Engineer: The target is NrdI, a flavoprotein associated with ribonucleotide reductase. The site is made mostly of loops, with some helix and strand, and faces the second and third helices of an 85-residue minibinder.

Target sequence: MATLVYFSSLSENTHRFIVRLNLPARRIPLDSSQQLQVSEPYILVVPSYGGGTRHGAVPKQVIQFLNDINNRQLIRGVIAAGNRNFGEAFCLAGDIIARKCHVPYLYRFELMGTSDDIANIYKGVTEFWQRQTAHS

Starting binder: NIQLSEEDLKQLAKYIKIMSIYLKKLLKERGLKVSPKEMKKFLNILKKSITKYVRLFKENGEEVTVQIMKDFTQEIAMYVQSQLQ

Predicted complex (target, then binder):
Amino acid sequence: MATLVYFSSLSENTHRFIVRLNLPARRIPLDSSQQLQVSEPYILVVPSYGGGTRHGAVPKQVIQFLNDINNRQLIRGVIAAGNRNFGEAFCLAGDIIARKCHVPYLYRFELMGTSDDIANIYKGVTEFWQRQTAHS
Amino acid sequence: NIQLSEEDLKQLAKYIKIMSIYLKKLLKERGLKVSPKEMKKFLNILKKSITKYVRLFKENGEEVTVQIMKDFTQEIAMYVQSQLQ
């Protein structure tokens, strides 16, 4: 089962990627007063804003989502969208999440992604979930 | 890669110019002190980022608007702030 959970900022870059990917997905609300609760394992797709420290790279709405223990225990992997012009800060949010949640960092892409990114992620997510079900 | 037409290049130059002014305004509003050398570096990052962004919009067959560029430039301002603190 290929379930995705994603966040997208005001720029909507990550949302544009998810629409093109055309896989089942749930969106973390932009309004931090709202919550998303999930009941199934998921891969997290997040934008990375940069940052030069451990803080500030991960969107606050994503932090809030992952601070819910029910959501935290269901994450199975992370994909990040960044900007290579940010240098060492490129996709730093994915590194932080992968380390703190003890999940694989599956893919990195830029902004709203290319058609190659879509094809690679579609195939990779599909194969990831196939491997998960094959071991169960 | 999709190649930008002459008209696309003119529009790209316009966005870079307008968003450079907007970025400076955003940094000033946030109270960030930026040296001339740092500003040149950040404006170059903005230019490269806008160029890539416009090419991706063309590749995806989507229309770019001023509001989309302003929202994107705010993300660049967040990056700049993270580098100064």
């Amino acid at each position: 089962m290929a379930t995705l959970v994603y966040f997208s900022s005001l720029s909507e870059n990550t949302h544009r990627f998810i629409v093109r990917l055309n896989l089942p997905a749930r969106r973390i609300p932009l309004d931090s007063s709202q919550q998303l609760q999930v009941s199934e394992p998921y891969i997290l797709v997040v934008p990375s804003y940069g940052g030069g420290t451990r803080h500030g790279a991960v969107p606050k709405q994503v932090i809030q989502f992952l601070n819910d223990i029910n959501n935290r225990q269901l994450i199975r992997g992370v994909i990040a969208a960044g900007n290579r012009n940010f240098g060492e800060a490129f996709c730093l949010a994915g590194d932080i999440i992968a380390r703190k949640c003890h999940v694989p960092y599956l893919y990195r892409f830029e902004l709203m992604g290319t058609s190659d990114d879509i094809a690679n992620i579609y195939k990779g997510v599909t194969e990831f979930w196939q491997r998960q079900t094959a071991h169960s | 890669n999709i190649q930008l037409s002459e008209e696309d290049l003119k529009q790209l130059a316009k966005y870079i110019k307008i968003m450079s002014i907007y970025l400076k305004k955003l940094l000033k509003e946030r109270g960030l002190k930026v040296s001339p050398k740092e500003m040149k570096k950040f404006l170059n990052i903005l230019k490269k980022s806008i160029t890539k962004y416009v090419r991706l919009f063309k590749e995806n067959g989507e229309e770019v608007t001023v509001q989309i560029m302003k929202d994107f430039t705010q993300e660049i301002a967040m990056y700049v702030q993270s580098q100064l603190q």

Analyst: Every structure and binding outcome here is predicted, not measured.

Engineer: The first round is p.Tyr53Arg. Binder Tyr53, in helix 2, hydrogen-bonds to target Asn13 and rests against Asn13, Leu111 and Met112. Would this be expected to raise or lower binding?

Analyst: Lower it, most likely. Arginine hydrogen-bonds to Asn13 and the Ser11 backbone, but brings positive charge near target Arg16, probably causing repulsion.

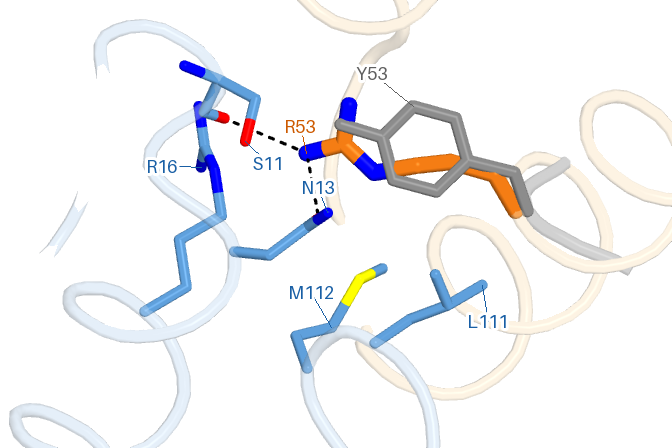
Binder p.Tyr53Arg with target Asn13 and Arg16; close-ups show the old side chain gray, the new one orange and target residues blue. Only one of the repeated predictions is pictured each time, with dashes for its possible hydrogen bonds; a bond that most other predictions lack is treated as absent in the text.

Engineer: Binder Ser49, also in helix 2, hydrogen-bonds to target Asn83 and Asn85. Is p.Ser49Leu predicted to bind less or more avidly?

Analyst: Far less avidly, and no reliable complex emerges. Leucine is bulkier and its side chain cannot hydrogen-bond, so it probably fits poorly between these polar partners.

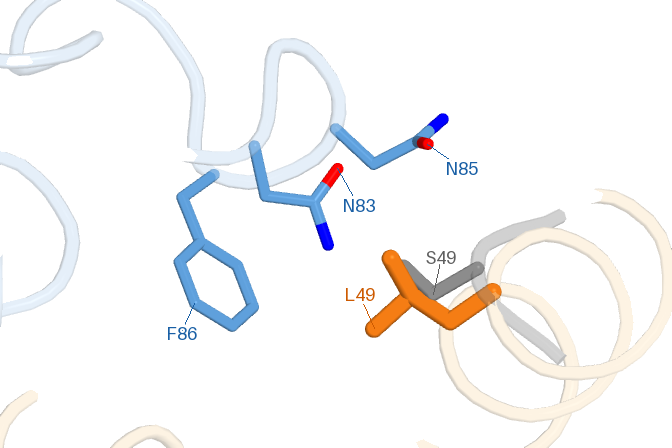
Binder p.Ser49Leu with target Asn83 and Asn85.

Engineer: Is predicted binding preserved, improved or reduced when p.Ser49Asp replaces that same serine?

Analyst: Greatly reduced. Aspartate still hydrogen-bonds to both asparagines, but binder Ile45 loses contact with target Phe86. Hydrogen bonding alone seems insufficient; the spot may need something small and uncharged.

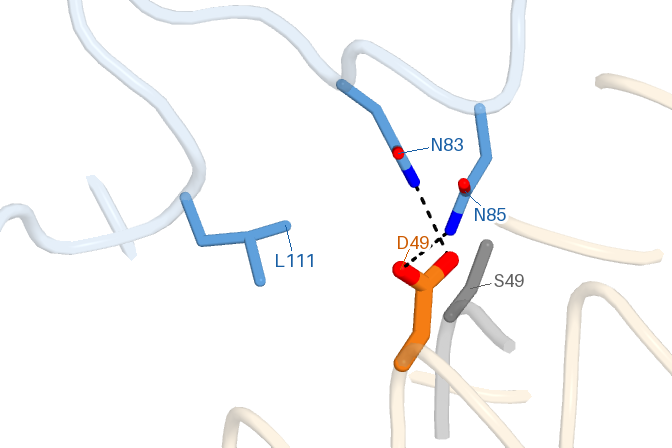
Binder p.Ser49Asp with target Asn83 and Asn85.

Engineer: Binder Lys52, in helix 2, lies against target Glu110 and Leu111, forming a salt bridge with Glu110. What consequence does p.Lys52Glu have?

Analyst: Essentially none for predicted binding. Glutamate keeps the Leu111 contact while putting like charge near Glu110. The bridge apparently contributes little, perhaps because water screens the charges.

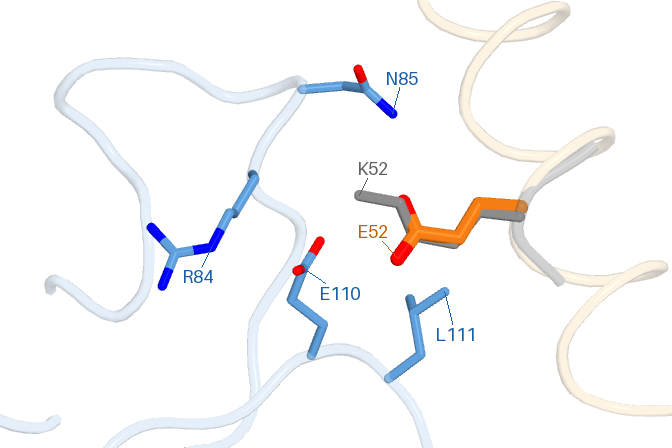
Binder p.Lys52Glu with target Glu110 and Leu111.

Engineer: Binder Asn60, in helix 2, hydrogen-bonds to and leans on target Arg20. In helix 3, Ile68 grazes target Arg16 and Ile76 sits against target Phe86. Briefly: p.Asn60Gly/p.Ile68Leu/p.Ile76Val and binding?

Analyst: Predicted to impair it severely. Gly60 has no lasting contact, Leu68 settles against Arg16, and Val76 hardly reaches Phe86. Losing the Arg20 bond may matter, as may glycine's poor helix propensity, but this round cannot separate the mutations.

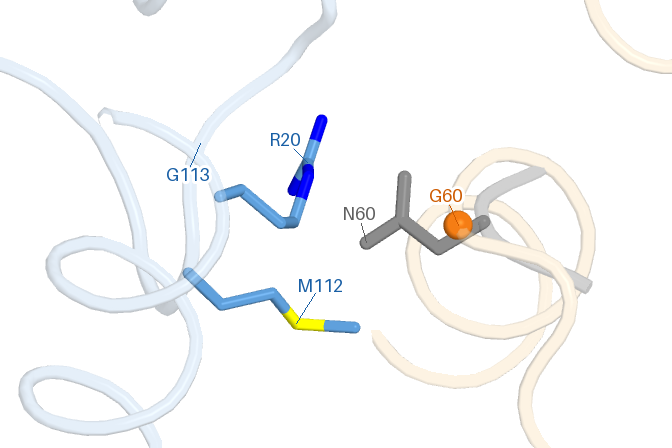
Binder p.Asn60Gly with target Arg20 and Met112.

Engineer: The working design is still the original, with Ile68 grazing target Arg16. The predicted binding consequence of p.Ile68Ala?

Analyst: Negligible. Alanine also just brushes Arg16, suggesting the larger side chain adds little. Isoleucine stays.

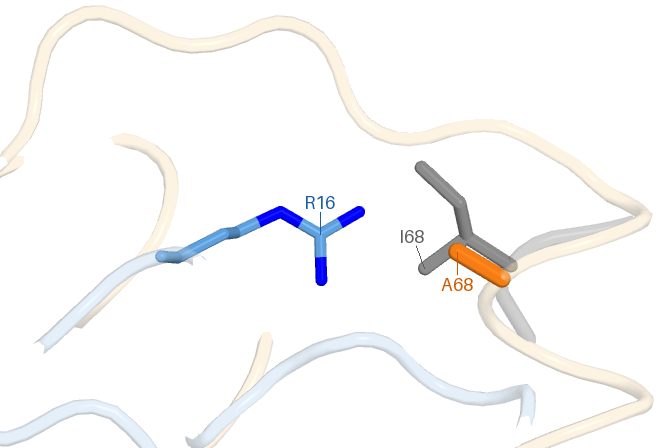
Binder p.Ile68Ala with target Arg16.

Engineer: Next is p.Ser49Leu/p.Leu56Phe/p.Glu75Asn. Ser49 bonds to the target's two asparagines, and Leu56, in helix 2, lies on target Leu111, Met112 and Thr114. Glu75, in helix 3, hydrogen-bonds to target Ser9 and Ser11 and touches Ser11 and Tyr49. Should binding rise or fall?

Analyst: Fall sharply, most likely, with no dependable docking arrangement. Since p.Ser49Leu does that alone, the other mutations cannot be judged here.

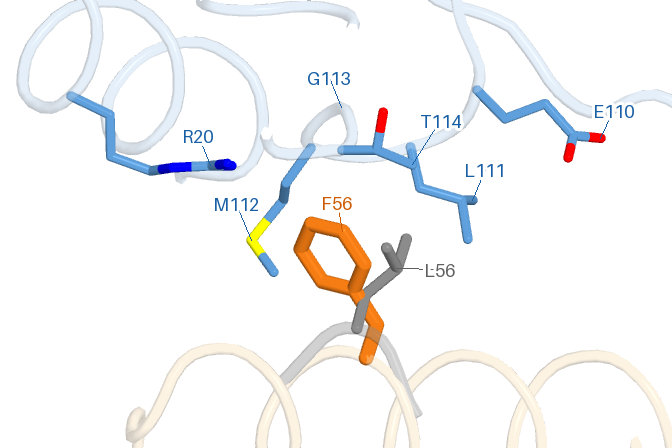
Binder p.Leu56Phe with target Leu111, Met112 and Thr114.

Engineer: Binder Tyr53 bonds to target Asn13 and touches Leu111 and Met112. Is p.Tyr53Phe expected to bind less or more avidly?

Analyst: Much less avidly, and the binder's placement becomes uncertain. Only the hydroxyl is removed, so a polar partner for Asn13 probably matters more than the ring.

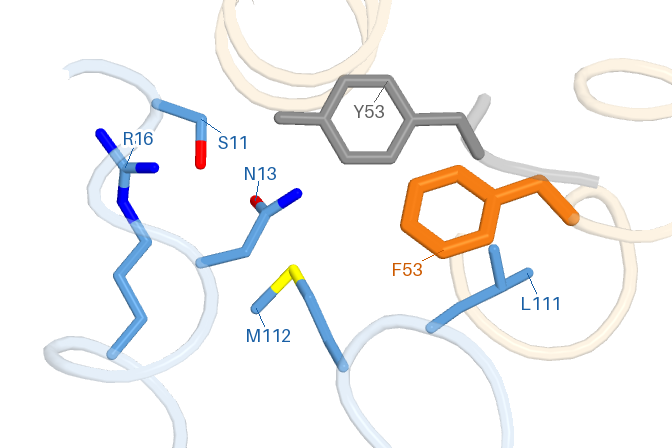
Binder p.Tyr53Phe with target Asn13, Leu111 and Met112.

Engineer: Binder Glu59, in helix 2, skims target Thr114 and Ser115. Is binding preserved, improved or reduced by p.Glu59Met?

Analyst: Preserved, by prediction. Methionine finds no persistent partner, so this position looks peripheral. Glutamate stays.

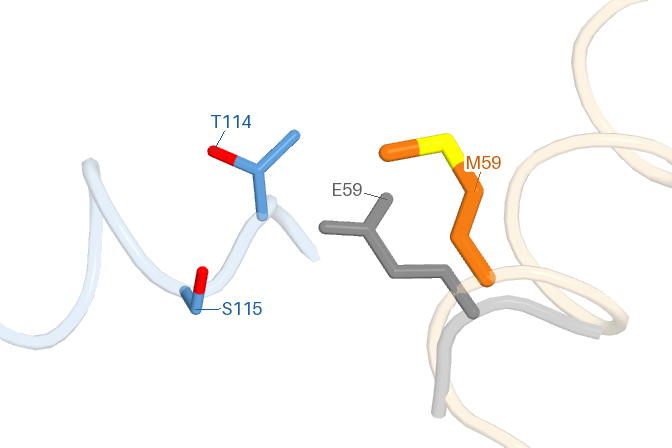
Binder p.Glu59Met with target Thr114 and Ser115.

Engineer: Binder Glu62, in a loop, lightly touches target Arg16 and Met112. What does p.Glu62Trp do?

Analyst: Predicted binding becomes weaker, although tryptophan lies against target Arg20 and Met112. Those contacts don't explain the loss; removing a negative charge near the target's arginines might.

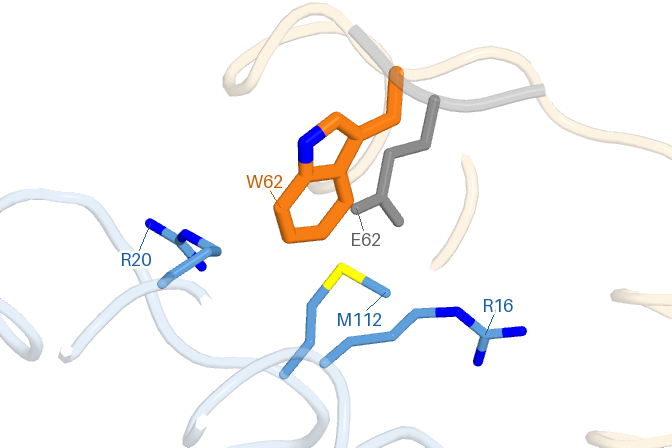
Binder p.Glu62Trp with target Arg16, Arg20 and Met112.

Engineer: Binder Ser82, late in helix 3, touches target Gly51 and hydrogen-bonds to its backbone. Briefly: p.Ser82Asn and binding?

Analyst: Expected to impair it. Asparagine keeps the contact but loses the bond. A short hydroxyl side chain probably fits this glycine-rich loop better.

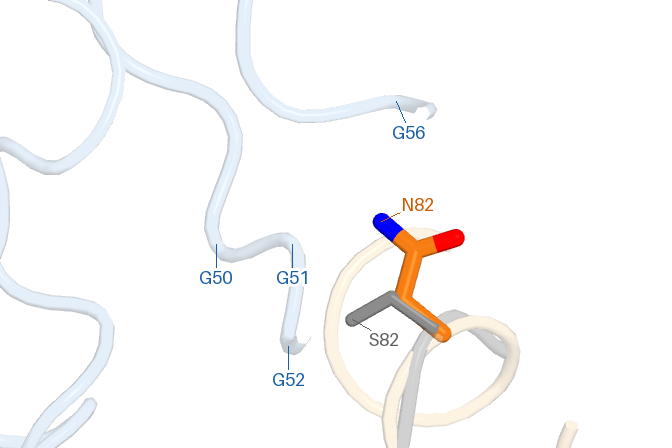
Binder p.Ser82Asn with target Gly50, Gly51 and Gly52.

Engineer: Next door, binder Gln83 only brushes target Gly51 and Gly52. A verdict on the predicted effect of p.Gln83Lys?

Analyst: Decline. Lysine makes no consistent contact, but so little is lost that the contacts offer no clear reason.

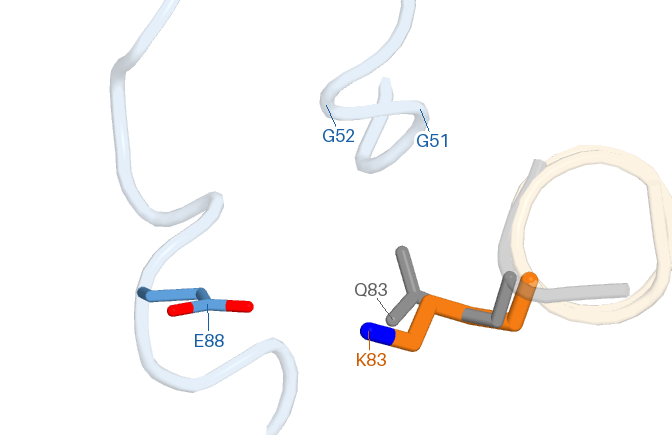
Binder p.Gln83Lys with target Gly51 and Gly52.

Engineer: Binder Glu75 hydrogen-bonds to target Ser9 and Ser11 and presses on Ser11 and Tyr49. Would p.Glu75Asp be expected to raise or lower binding?

Analyst: Raise it, most likely. Aspartate keeps the serine bonds and the Tyr49 contact, without pressing on Ser11. The shorter acid may reach the same partners with less crowding and less flexibility to lose. It joins the working design.

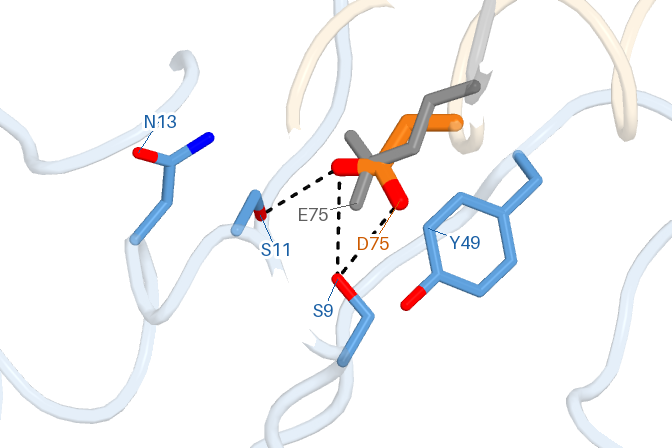
Binder p.Glu75Asp with target Ser9, Ser11 and Tyr49.

Engineer: Now p.Met19Ala/p.Asp71Asn/p.Gln74His. Met19, in helix 1, has no regular target contact. In helix 3, Asp71 rests on target Leu10 and Ser11, and Gln74 grazes Leu10. Less or more avid binding?

Analyst: More avid, in the prediction, and all three are kept. Ala19 stays off the interface, while Asn71 and His74 both lie against Leu10. A ring and a neutral amide may suit that hydrophobic residue, but no single mutation can take the credit.

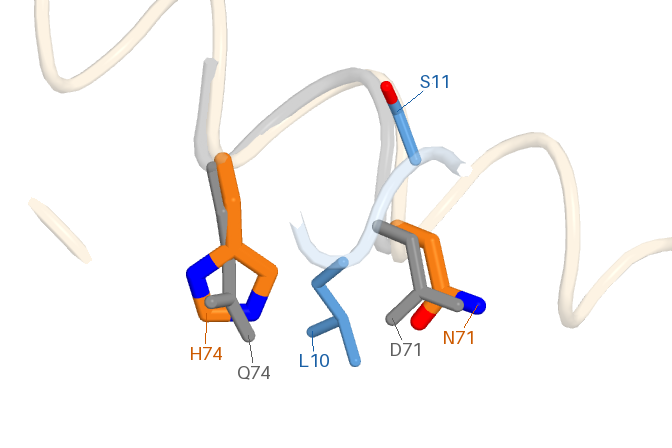
Binder p.Asp71Asn/p.Gln74His with target Leu10 and Ser11.

Engineer: Binder Asp75 now bonds to target Ser9 and Ser11 and touches Tyr49. Is predicted binding preserved, improved or reduced by p.Asp75Glu?

Analyst: Reduced. Glutamate makes the same bonds and again presses on Ser11. The comparison agrees in both directions, supporting the idea that the shorter acid fits better. Aspartate stays.

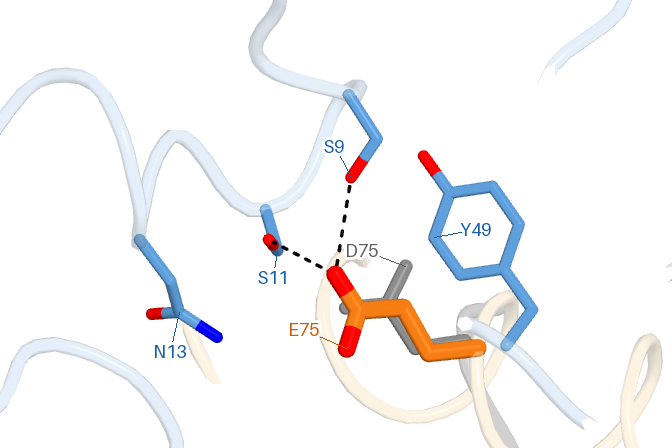
Binder p.Asp75Glu with target Ser9, Ser11 and Tyr49.

Engineer: Binder Tyr53 still bonds to target Asn13 and rests against Asn13, Leu111 and Met112. What consequence does p.Tyr53Gln have?

Analyst: Predicted binding becomes stronger, and glutamine is kept. It retains the Asn13 bond and gives up the ring's packing. Elsewhere, binder Lys48, Leu56 and Asn60 pick up contacts with target Asn85, Thr114 and Arg20, respectively, so helix 2 may seat better. A neutral polar side chain would explain the whole series: phenylalanine cannot make the bond, and arginine makes it but carries charge toward Arg16.

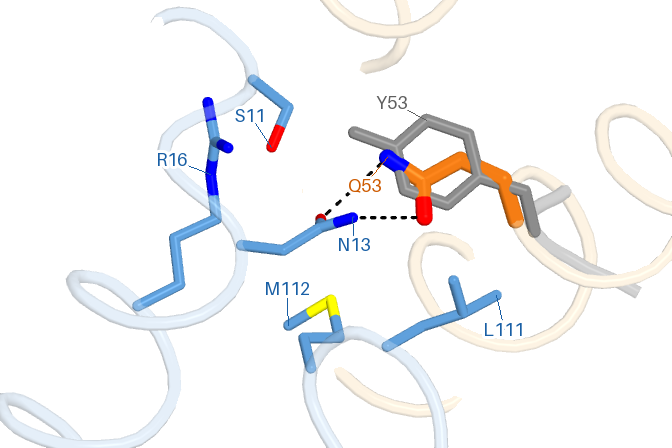
Binder p.Tyr53Gln with target Asn13, Leu111 and Met112.

Engineer: In this working design, Ile68 still just grazes target Arg16. Briefly: p.Ile68Ala and binding?

Analyst: No appreciable predicted effect. Alanine loses touch with the target, while binder Glu62 gains packing and a salt bridge with Arg16. These changes may offset each other, or both may be minor. Isoleucine stays.

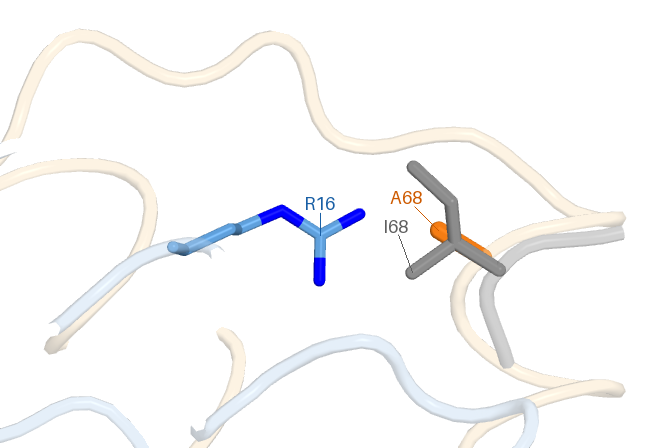
Binder p.Ile68Ala with target Arg16.

Engineer: Binder Ile76 sits against target Phe86. The predicted consequence of p.Ile76Val alone?

Analyst: Negligible. Valine scarcely reaches Phe86, and binder Leu56 loses target Thr114. Binder Ile45 and Tyr79 may cover Phe86 well enough. This hints that valine was not the main problem in its earlier combination, though the background differs. Isoleucine stays.

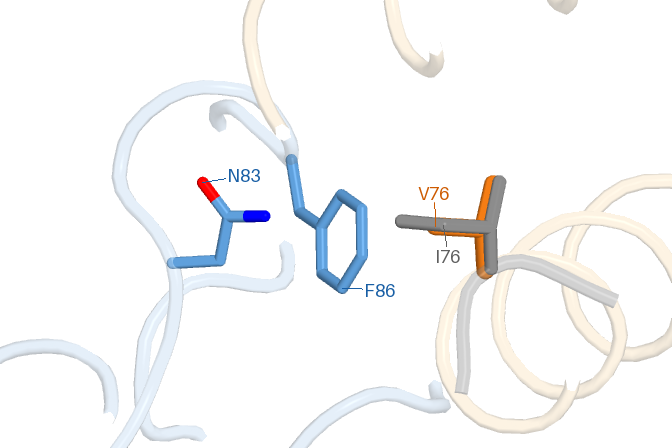
Binder p.Ile76Val with target Asn83 and Phe86.

Engineer: Binder Phe57, in helix 2, lies against target Arg16 and Met112. Would p.Phe57Met be expected to raise or lower binding?

Analyst: Neither; it would likely leave binding about unchanged. Methionine only skims both residues, and binder Leu56 again loses target Thr114. The ring appears dispensable, but the mutation is not kept.

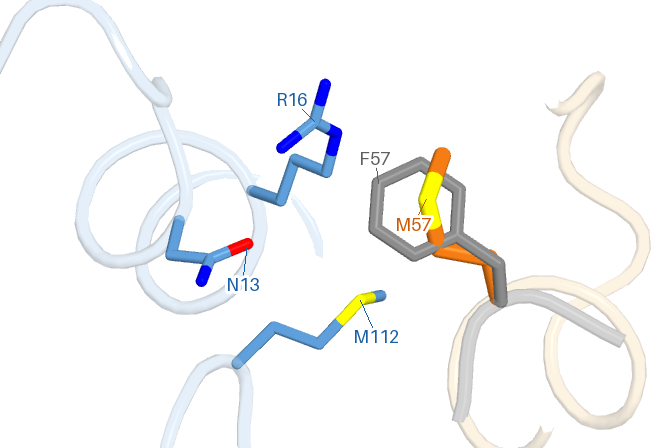
Binder p.Phe57Met with target Arg16 and Met112.

Engineer: Which design comes out best overall?

Analyst: The one carrying p.Met19Ala/p.Tyr53Gln/p.Asp71Asn/p.Gln74His/p.Glu75Asp. It is predicted to bind far better than the starting design, with a confidently modelled interface.

Final binder: NIQLSEEDLKQLAKYIKIASIYLKKLLKERGLKVSPKEMKKFLNILKKSITKQVRLFKENGEEVTVQIMKNFTHDIAMYVQSQLQ

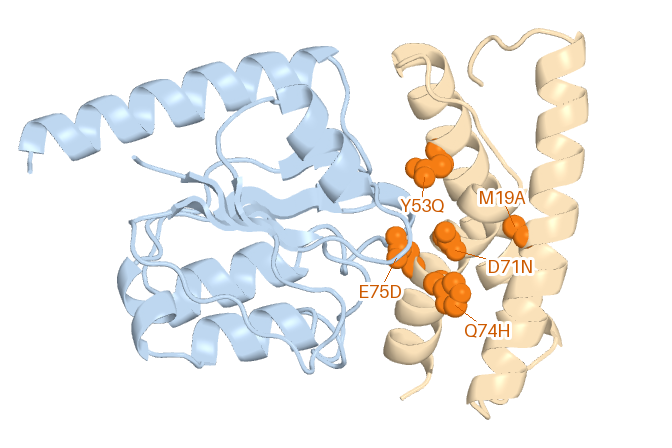
The whole final complex, with the target pale blue, the binder pale orange and side chains that differ from the start as orange spheres.

Engineer: So what does this target want from a binder?

Analyst: The predictions favor polar side chains of the right size and charge. On the binder, that means serine at 49 for target Asn83 and Asn85, glutamine at 53 for target Asn13, aspartate at 75 for target Ser9 and Ser11, and serine at 82 for the target's Gly51 backbone.

Around these, binder Ile45, Ile76 and Tyr79 cover target Phe86, binder Leu56 and Phe72 meet target Leu111, and binder Asn60 bonds to target Arg20. Binder Asn71 and His74 lie against target Leu10, though their support comes only from a combined mutation. Binder positions 52, 57, 59, 68 and 76 tolerate the single substitutions tried.

The predictions argue against bulk or negative charge at binder position 49, a nonpolar ring or positive charge at 53, and longer side chains at 75 and 82, as well as tryptophan at 62 and lysine at 83.